Minibinder design against a Flavobacterium GreA/GreB transcription elongation factor

The starting design is a 69-residue minibinder that lays its second and third helices against a helical face of the target, the Flavobacterium transcription elongation factor GreA/GreB (C-terminal). The loop joining those helices reaches neighbouring target loops. All structures and outcomes here are computed, not measured.

Target sequence: MRRQSIIEAVIDKQKEFLKTLVKSVSQYKVASDIDEDDTIDPEDFSHQTEAKEMQLRLEEHLKEEEIKLSKLEKSIDNEKLLRIIISDKTILLLGISIPKFEIDSKICIGISETAPIFQKINSLTIGDEFRILQSDEKVLSIL

Starting design: GIEEKIKELKEAVKKGSKMAKFLLSILRLIVKYVPGEDEEIYGADIRKWYSDVVSMVESFLKRYRKKNQ

Computed backbone of the complex, before any changes:
Amino acid sequence: MRRQSIIEAVIDKQKEFLKTLVKSVSQYKVASDIDEDDTIDPEDFSHQTEAKEMQLRLEEHLKEEEIKLSKLEKSIDNEKLLRIIISDKTILLLGISIPKFEIDSKICIGISETAPIFQKINSLTIGDEFRILQSDEKVLSIL
Amino acid sequence: GIEEKIKELKEAVKKGSKMAKFLLSILRLIVKYVPGEDEEIYGADIRKWYSDVVSMVESFLKRYRKKNQ
Repeated sequence: MRRQSIIEAVIDKQKEFLKTLVKSVSQYKVASDIDEDDTIDPEDFSHQTEAKEMQLRLEEHLKEEEIKLSKLEKSIDNEKLLRIIISDKTILLLGISIPKFEIDSKICIGISETAPIFQKINSLTIGDEFRILQSDEKVLSIL
Repeated sequence: GIEEKIKELKEAVKKGSKMAKFLLSILRLIVKYVPGEDEEIYGADIRKWYSDVVSMVESFLKRYRKKNQ
């Protein structure tokens, strides 16, 4: 399994996730504008403010996911930006949070620097044993 | 928990709430792409994502329950 092939598969999945998220954010704006169950009441002005805050939060998340796509593209030739650990049943991407998915019969998981398990996983070397997702694993390669 | 929120959202969808339909779709997206019960894998950005979505759902359900009283 080659580093570039793994990262390109992850890029494809991140693009798919972004497409779905963009669609959801667009549908939220339409739903909030025409939700017949919401009434504009002078005494209940707070729900208009909540809808706007929700929209802003969703747009902020969209920008964060776009930044992840850029990081993935830059990481193909930069092992310090994104390190890949391959075990029996998992592919671990150190330095990014992504939705999990399957590639070549392994579960691909992103572990960002802010994840509690990050330092433990980052210290592994080939042949080390570890436990993740209730599965006992052994490091096969580091890319 | 999350299963009860999904059940309440589904009931609101049956009654025609477009907001409930949207919230159900985004909640399913987040749950599908977040690592299951292993919180040690979640970074701060994933935890914020999940918290924000749950907050949106709870805010809607609070208004929905009040309107139906």

On binder helix 2, Phe22 rests against target Ser24, Gln27, Tyr28 and Leu58, and Leu29 against target Phe17, Thr20 and Leu21. On helix 3, Trp49 covers target Leu21, Leu58 and His61, while Asp45, Asp52 and Arg63 form salt bridges with target Lys68, Arg57 and Glu50, respectively. Each round mutates the reference, the best design so far, and is compared with it. Mutations always refer to the binder.

1. I'd call Ala44→Leu neutral for predicted binding. This helix 3 residue touches target Thr114 and hydrogen-bonds to it through its own backbone. Leucine keeps both interactions and finds no new partner for its extra bulk. The starting design remains the reference.

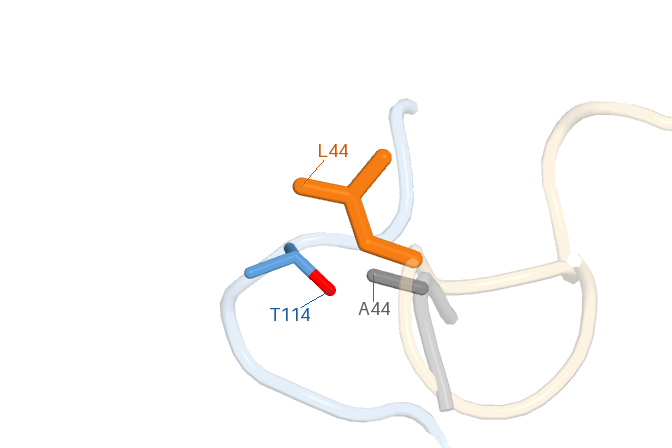
Ala44→Leu beside target Thr114, with the old side chain gray, the new one orange and target residues blue. In every panel, a dashed line is a polar contact in that particular model; the discussion ignores those that don't recur across predictions.

2. The predicted interaction between the target and the Leu29→Met/Asp45→Glu/Asp52→Tyr variant suffers. Met29 trades target Thr20 for Ser24. Glu45 keeps its charge but loses the salt bridge to target Lys68 and the hydrogen bond to Ser97. Tyr52 lies against target Met54 and Arg57, giving up aspartate's bonds to Arg57 and His61. The lost polar pairings are a plausible cause, though no mutation is isolated. All three are dropped.

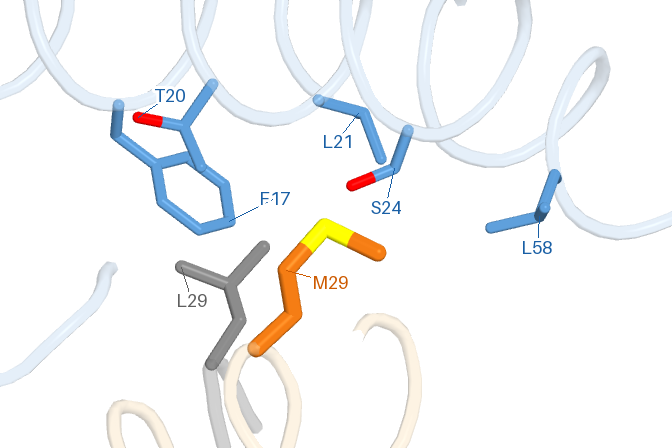
Leu29→Met with target Phe17, Thr20, Leu21, Ser24 and Leu58.

3. In silico, Met19→Glu should not alter affinity appreciably. Methionine on helix 2 lies against target Tyr28 and Ser32, whereas glutamate only grazes Tyr28 and His47. That packing appears to contribute little, and the reference stands.

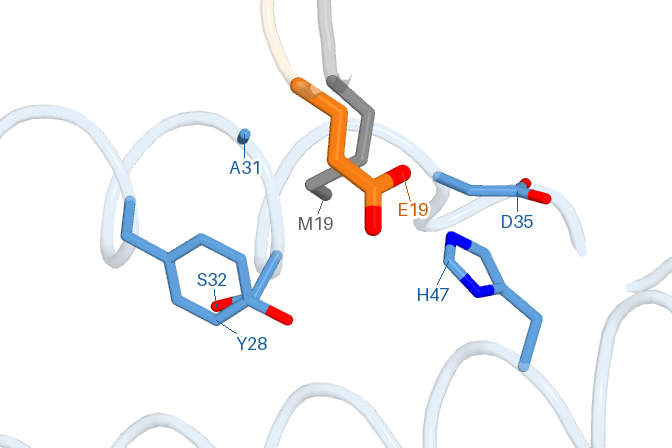
Met19→Glu with target Tyr28, Ala31, Ser32, Asp35 and His47.

4. I'd call Glu40→Phe/Asp52→Tyr/Lys67→Asn a loser for predicted binding. Phe40 keeps the loop's backbone hydrogen bond to target Ile117 and adds contact with Pro116, and Asn67 bonds to target Asp41. However, Tyr52 again gives up the bonds to target Arg57 and His61, and the binder shifts, bringing its Asp45 near the like-charged target Glu64. Tyr52 is a suspect shared with round 2. The set is discarded.

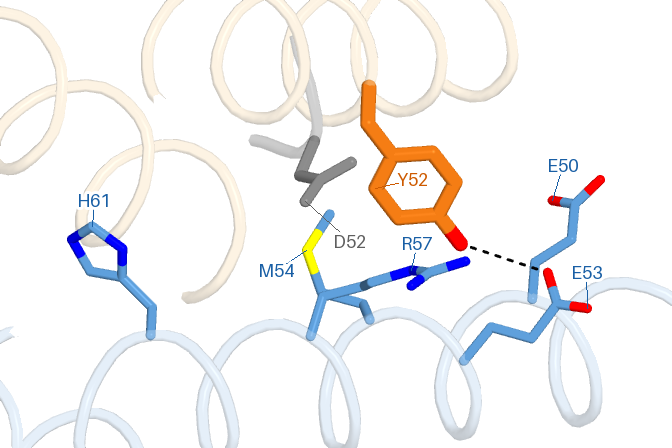
Asp52→Tyr with target Glu50, Glu53, Met54, Arg57 and His61.

5. The modelled interaction between the target and the Met19→His variant is essentially unaffected. Histidine stays against target Tyr28 but lets go of Ser32. As with glutamate, the position seems tolerant, and the reference is unchanged.

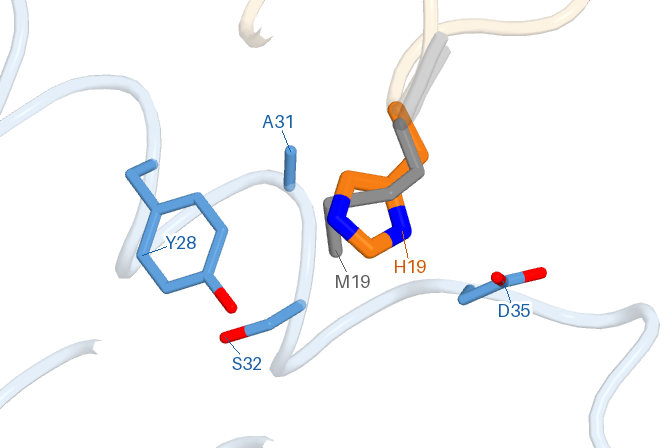
Met19→His with target Tyr28, Ala31, Ser32 and Asp35.

6. In silico, Lys32→Gln/Glu40→Asp/Ala44→Asp should raise affinity for the target. Lys32, on helix 2, has no lasting contact. Glutamine hydrogen-bonds to target Lys13, sits against Pro99 and makes a backbone-to-backbone bond with Lys100. A neutral amide plausibly suits this lysine-flanked spot better than another positive charge. Asp40 adds contact with target Pro116 while keeping the Ile117 bond, and Asp44 preserves the Thr114 interactions. The credit cannot be divided, and all three enter the new reference.

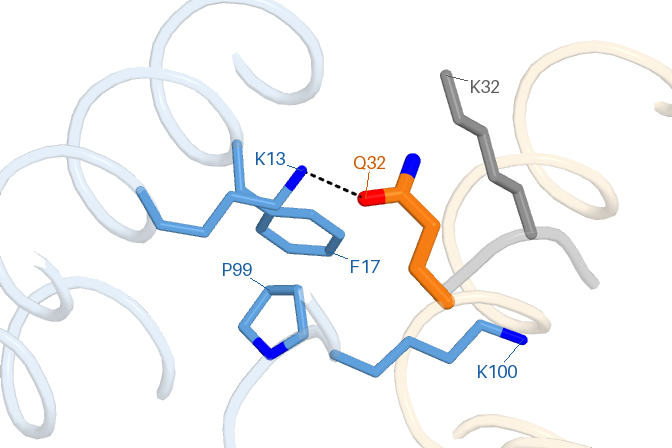
Lys32→Gln with target Lys13, Phe17, Pro99 and Lys100.

7. I'd call Asp40→Asn neutral for predicted binding. The loop still touches target Pro116 and bonds to the Ile117 backbone, which suggests that a negative charge is unnecessary here. Asp40 stays.

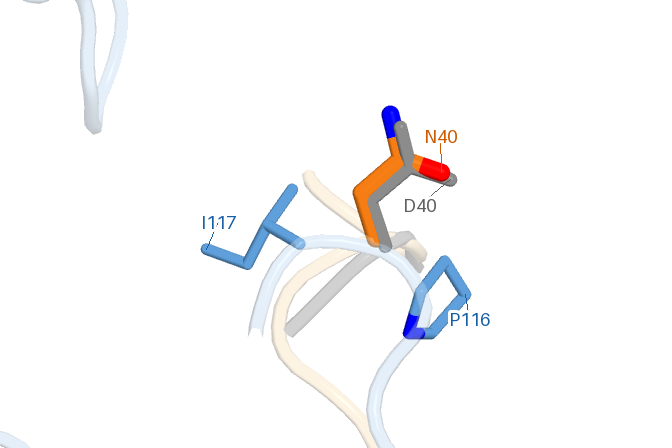
Asp40→Asn with target Pro116 and Ile117.

8. The predicted interaction between the target and the Asp38→Asn/Asp52→Pro/Arg63→Lys variant suffers badly. Loop residue 38 only brushes target Leu133 in either form. Pro52 loses the bonds to target Arg57 and His61, and, lacking a backbone NH, may also distort helix 3. Lys63 still touches target His47 but loses arginine's hydrogen bond to it and its salt bridge to Glu50. Either helix mutation could account for much of the drop. None is kept.

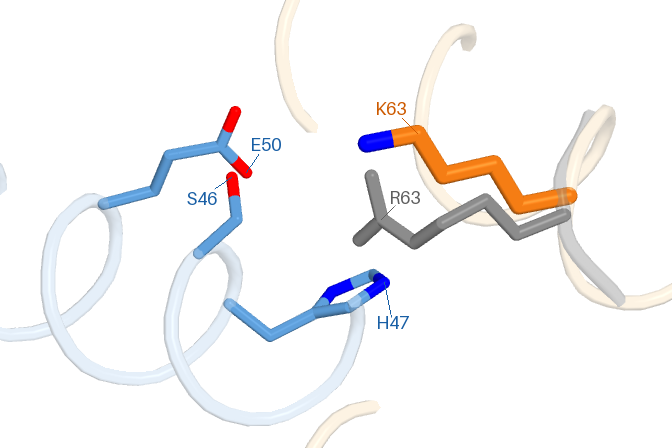
Arg63→Lys with target Ser46, His47 and Glu50, the old binder laid onto the new pose.

9. In silico, Lys18→Asn/Met19→Lys/Arg47→Met should leave affinity about the same. Residues 18 and 47 have at most glancing contact before and after, and Lys19 lies against target Tyr28 as methionine does. These positions look peripheral, and the reference holds.

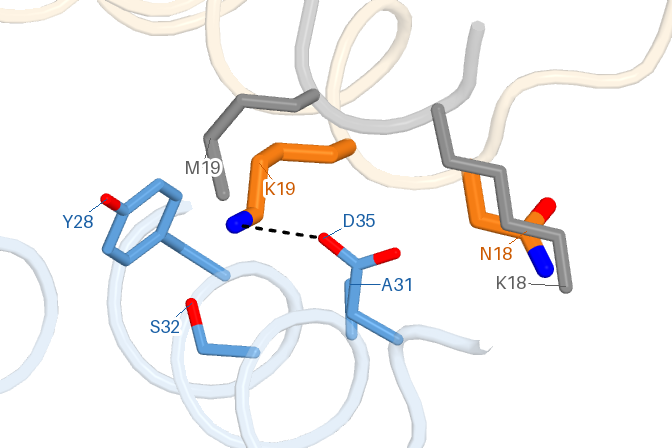
Met19→Lys and Lys18→Asn with target Tyr28, Ala31, Ser32 and Asp35.

10. I'd call Leu29→Lys/Glu39→Gln/Met56→Phe a loser for predicted binding. Lys29 retains target Phe17, Thr20 and Leu21 and adds a hydrogen bond to Ser24, but brings a charge to a largely nonpolar patch. Phe56, on helix 3, keeps target Met54 and swaps Leu58 for Arg57. Loop residue 39 remains marginal, while binder Gln32 loses target Lys13 and Pro99. Disturbed hydrophobic packing at 29 or 56 may be responsible. The set is dropped.

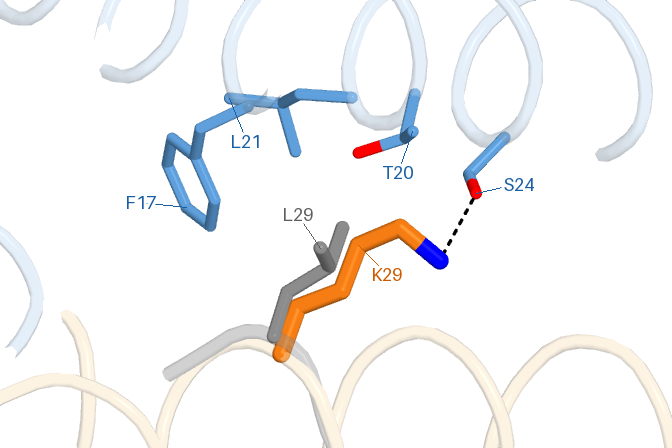
Leu29→Lys with target Phe17, Thr20, Leu21 and Ser24.

11. The computed interaction between the target and the Ser25→Asp variant is much the same. On helix 2, serine skims target Ser24 and aspartate skims Gln27, so little is exchanged. Ser25 stays.

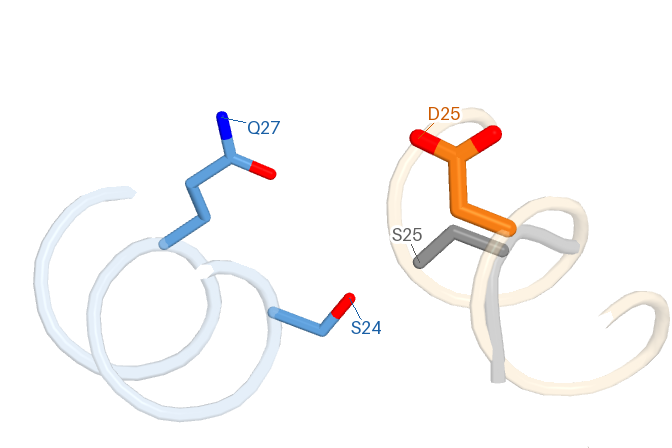
Ser25→Asp with target Ser24 and Gln27.

12. In silico, Pro35→Ala should raise affinity for the target. Proline, early in the binder loop, presses against target Lys100 and Leu133. Alanine keeps only Leu133, but the backbones of binder Val31 and Val34 now hydrogen-bond to Lys100. Removing the rigid ring probably lets the end of helix 2 settle against this target loop. The variant becomes the reference.

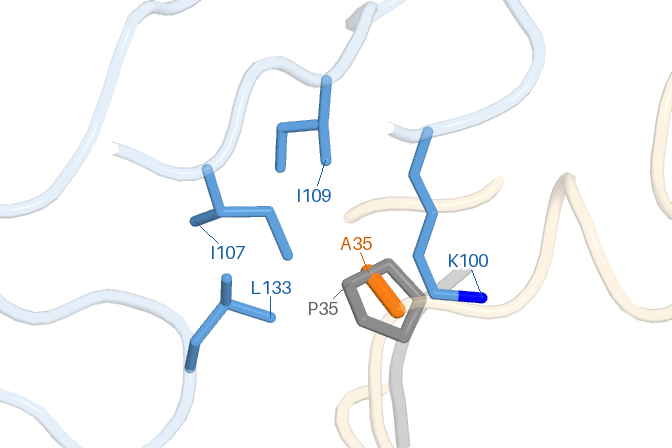
Pro35→Ala with target Lys100, Ile107, Ile109 and Leu133.

13. I'd call Glu37→Val/Ile41→Glu/Asn68→His neutral for predicted binding. In the loop, Val37 gains contact with target Leu133. Glu41 keeps target Ile132, adds Ile117 and bonds to the Leu133 backbone. Residue 68 stays clear of the target. The bonds from binder Val31 and Val34 to target Lys100 give way to a bond from Ala35, so gains and losses may cancel. The reference is retained.

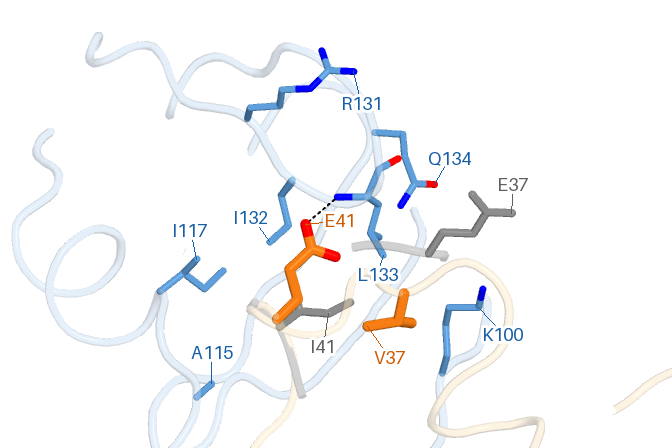
Ile41→Glu and Glu37→Val with target Lys100, Ala115, Ile117, Arg131, Ile132, Leu133 and Gln134.

14. The predicted interaction between the target and the Leu29→Ile variant suffers severely. Isoleucine still meets target Phe17 and Thr20 but misses Leu21. Nearby, binder Val31 and Gln32 lose their hydrogen bonds to target Lys100 and Lys13, respectively. The two side chains are isomers, so shape is the likely issue: branching next to the backbone may keep helix 2 from seating properly. Leu29 stays.

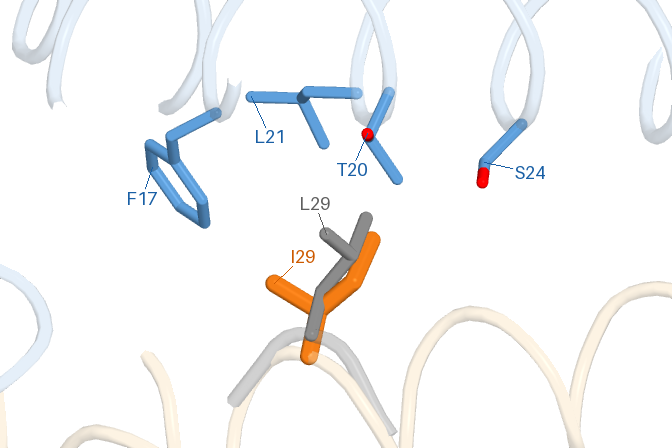
Leu29→Ile with target Phe17, Thr20, Leu21 and Ser24.

15. In silico, Asp38→Pro/Tyr42→Trp/Trp49→Phe should lower affinity for the target. Phe49 keeps target Leu21 and His61 and adds Phe17, but has no indole NH to hydrogen-bond with Glu65. In the loop, Pro38 loses a faint contact with target Leu133, and Trp42, like tyrosine, only grazes the target around Ala115 and Pro116. The lost bond may matter, but this round cannot separate the causes. None is carried forward.

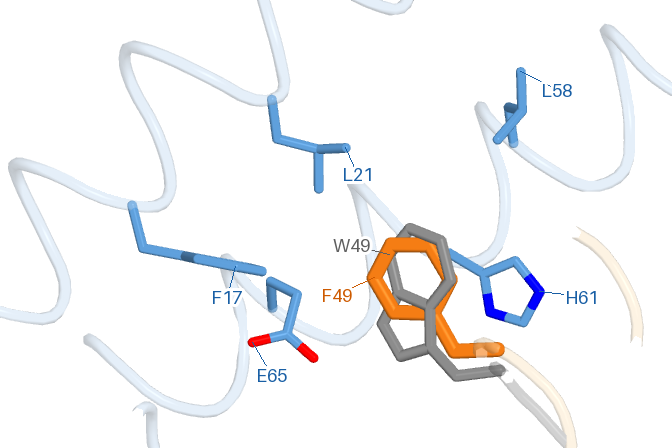
Trp49→Phe with target Phe17, Leu21, Leu58, His61 and Glu65.

16. I'd call Ile41→Glu alone a loser for predicted binding. Glutamate keeps target Ile132 and adds a bond to the Leu133 backbone, while binder Val31 loses its bond to target Lys100. A carboxylate may be costly among these nonpolar side chains. If so, the accompanying mutations in round 13, perhaps Val37, offset that cost. Ile41 stays.

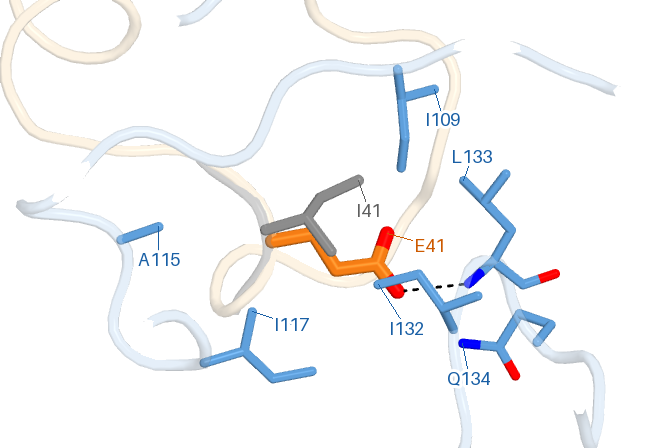
Ile41→Glu with target Ile109, Ala115, Ile117, Ile132, Leu133 and Gln134.

17. The modelled interaction between the target and the Ile26→Leu variant is largely unaffected. This helix 2 side chain exchanges target Ser24 for Leu58, apparently an even trade. Unlike position 29, it accepts either isomer. The reference keeps isoleucine.

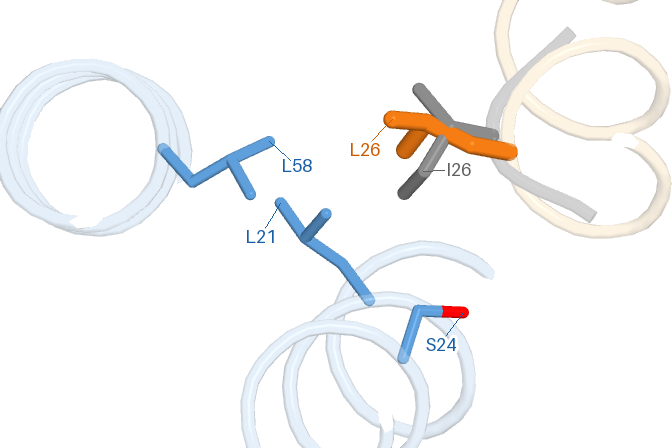
Ile26→Leu with target Leu21, Ser24 and Leu58.

18. In silico, Tyr42→Trp alone should lower affinity for the target. Neither ring makes more than slight contact, so direct packing does not explain the result. Binder Val31 loses its bond to target Lys100 and binder Ala35 leaves target Leu133, suggesting that the larger ring alters the loop's shape. Tyr42 stays.

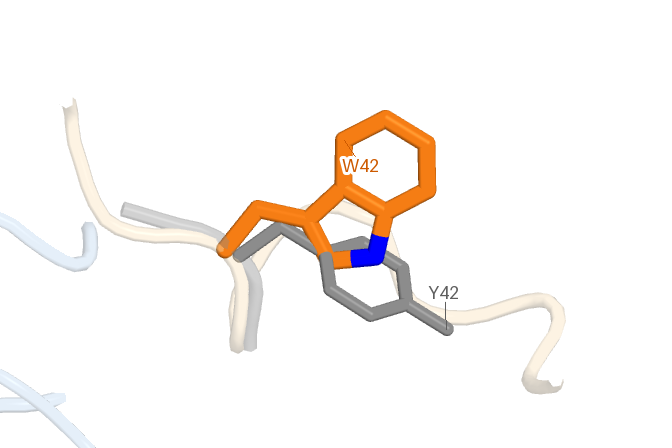
Close-up of Tyr42→Trp, with no target residue near enough to be drawn.

19. I'd call Asp38→Pro alone a loser for predicted binding. Aspartate's own contact with target Leu133 is minimal, but with proline, binder Val31 and Val34 both lose their bonds to target Lys100. Proline may restrict the loop's backbone unfavourably. With round 18, this shows that the drop in round 15 need not come from Phe49. Asp38 stays.

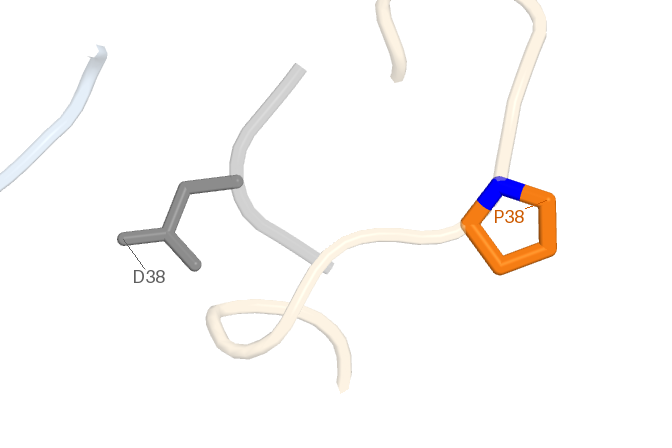
Close-up of Asp38→Pro, the old binder laid onto the new pose, with no target residue near enough to be drawn.

The best design overall is the round 12 reference, carrying Lys32→Gln/Pro35→Ala/Glu40→Asp/Ala44→Asp. It is predicted to bind far better than the starting design, and its interface is modelled with confidence.

Final design: GIEEKIKELKEAVKKGSKMAKFLLSILRLIVQYVAGEDEDIYGDDIRKWYSDVVSMVESFLKRYRKKNQ

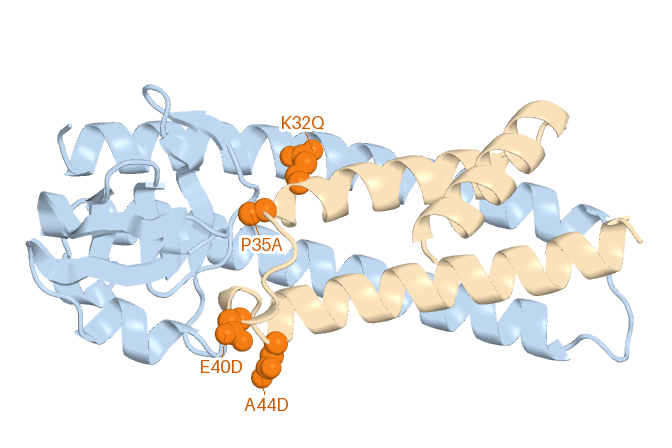
The whole final complex, with the target pale blue, the binder pale orange and side chains that differ from the start as orange spheres.

The predictions favour a closely fitted hydrophobic centre on the target's helical face. The clearest requirement is leucine at binder position 29, against target Phe17, Thr20 and Leu21. Isoleucine is strongly disfavoured there, and methionine and lysine appear only in losing combinations. Binder Phe22, Trp49 and Met56 extend the packing across target Tyr28, Leu21, His61, Met54 and Leu58, although their individual contributions are not isolated.

Around that centre, the favoured designs keep short acidic side chains at binder 45 and 52, facing target Lys68 and Arg57, and arginine at 63 near target His47. Every variant replacing these fares worse, always alongside other mutations.

At the target's loops, the predictions favour alanine over proline at binder 35, with the nearby backbone bonding to target Lys100. Glutamine at 32, introduced with Asp40 and Asp44, reaches target Lys13, and nonpolar Ile41 suits target Ile132. Binder positions 19, 25, 26, 40 and 44 tolerate the single substitutions tried. The changes to avoid in the binder loop are proline at 35 or 38, glutamate at 41 on its own, and tryptophan at 42. Even residues that scarcely touch the target can matter, probably by shaping the backbone that does.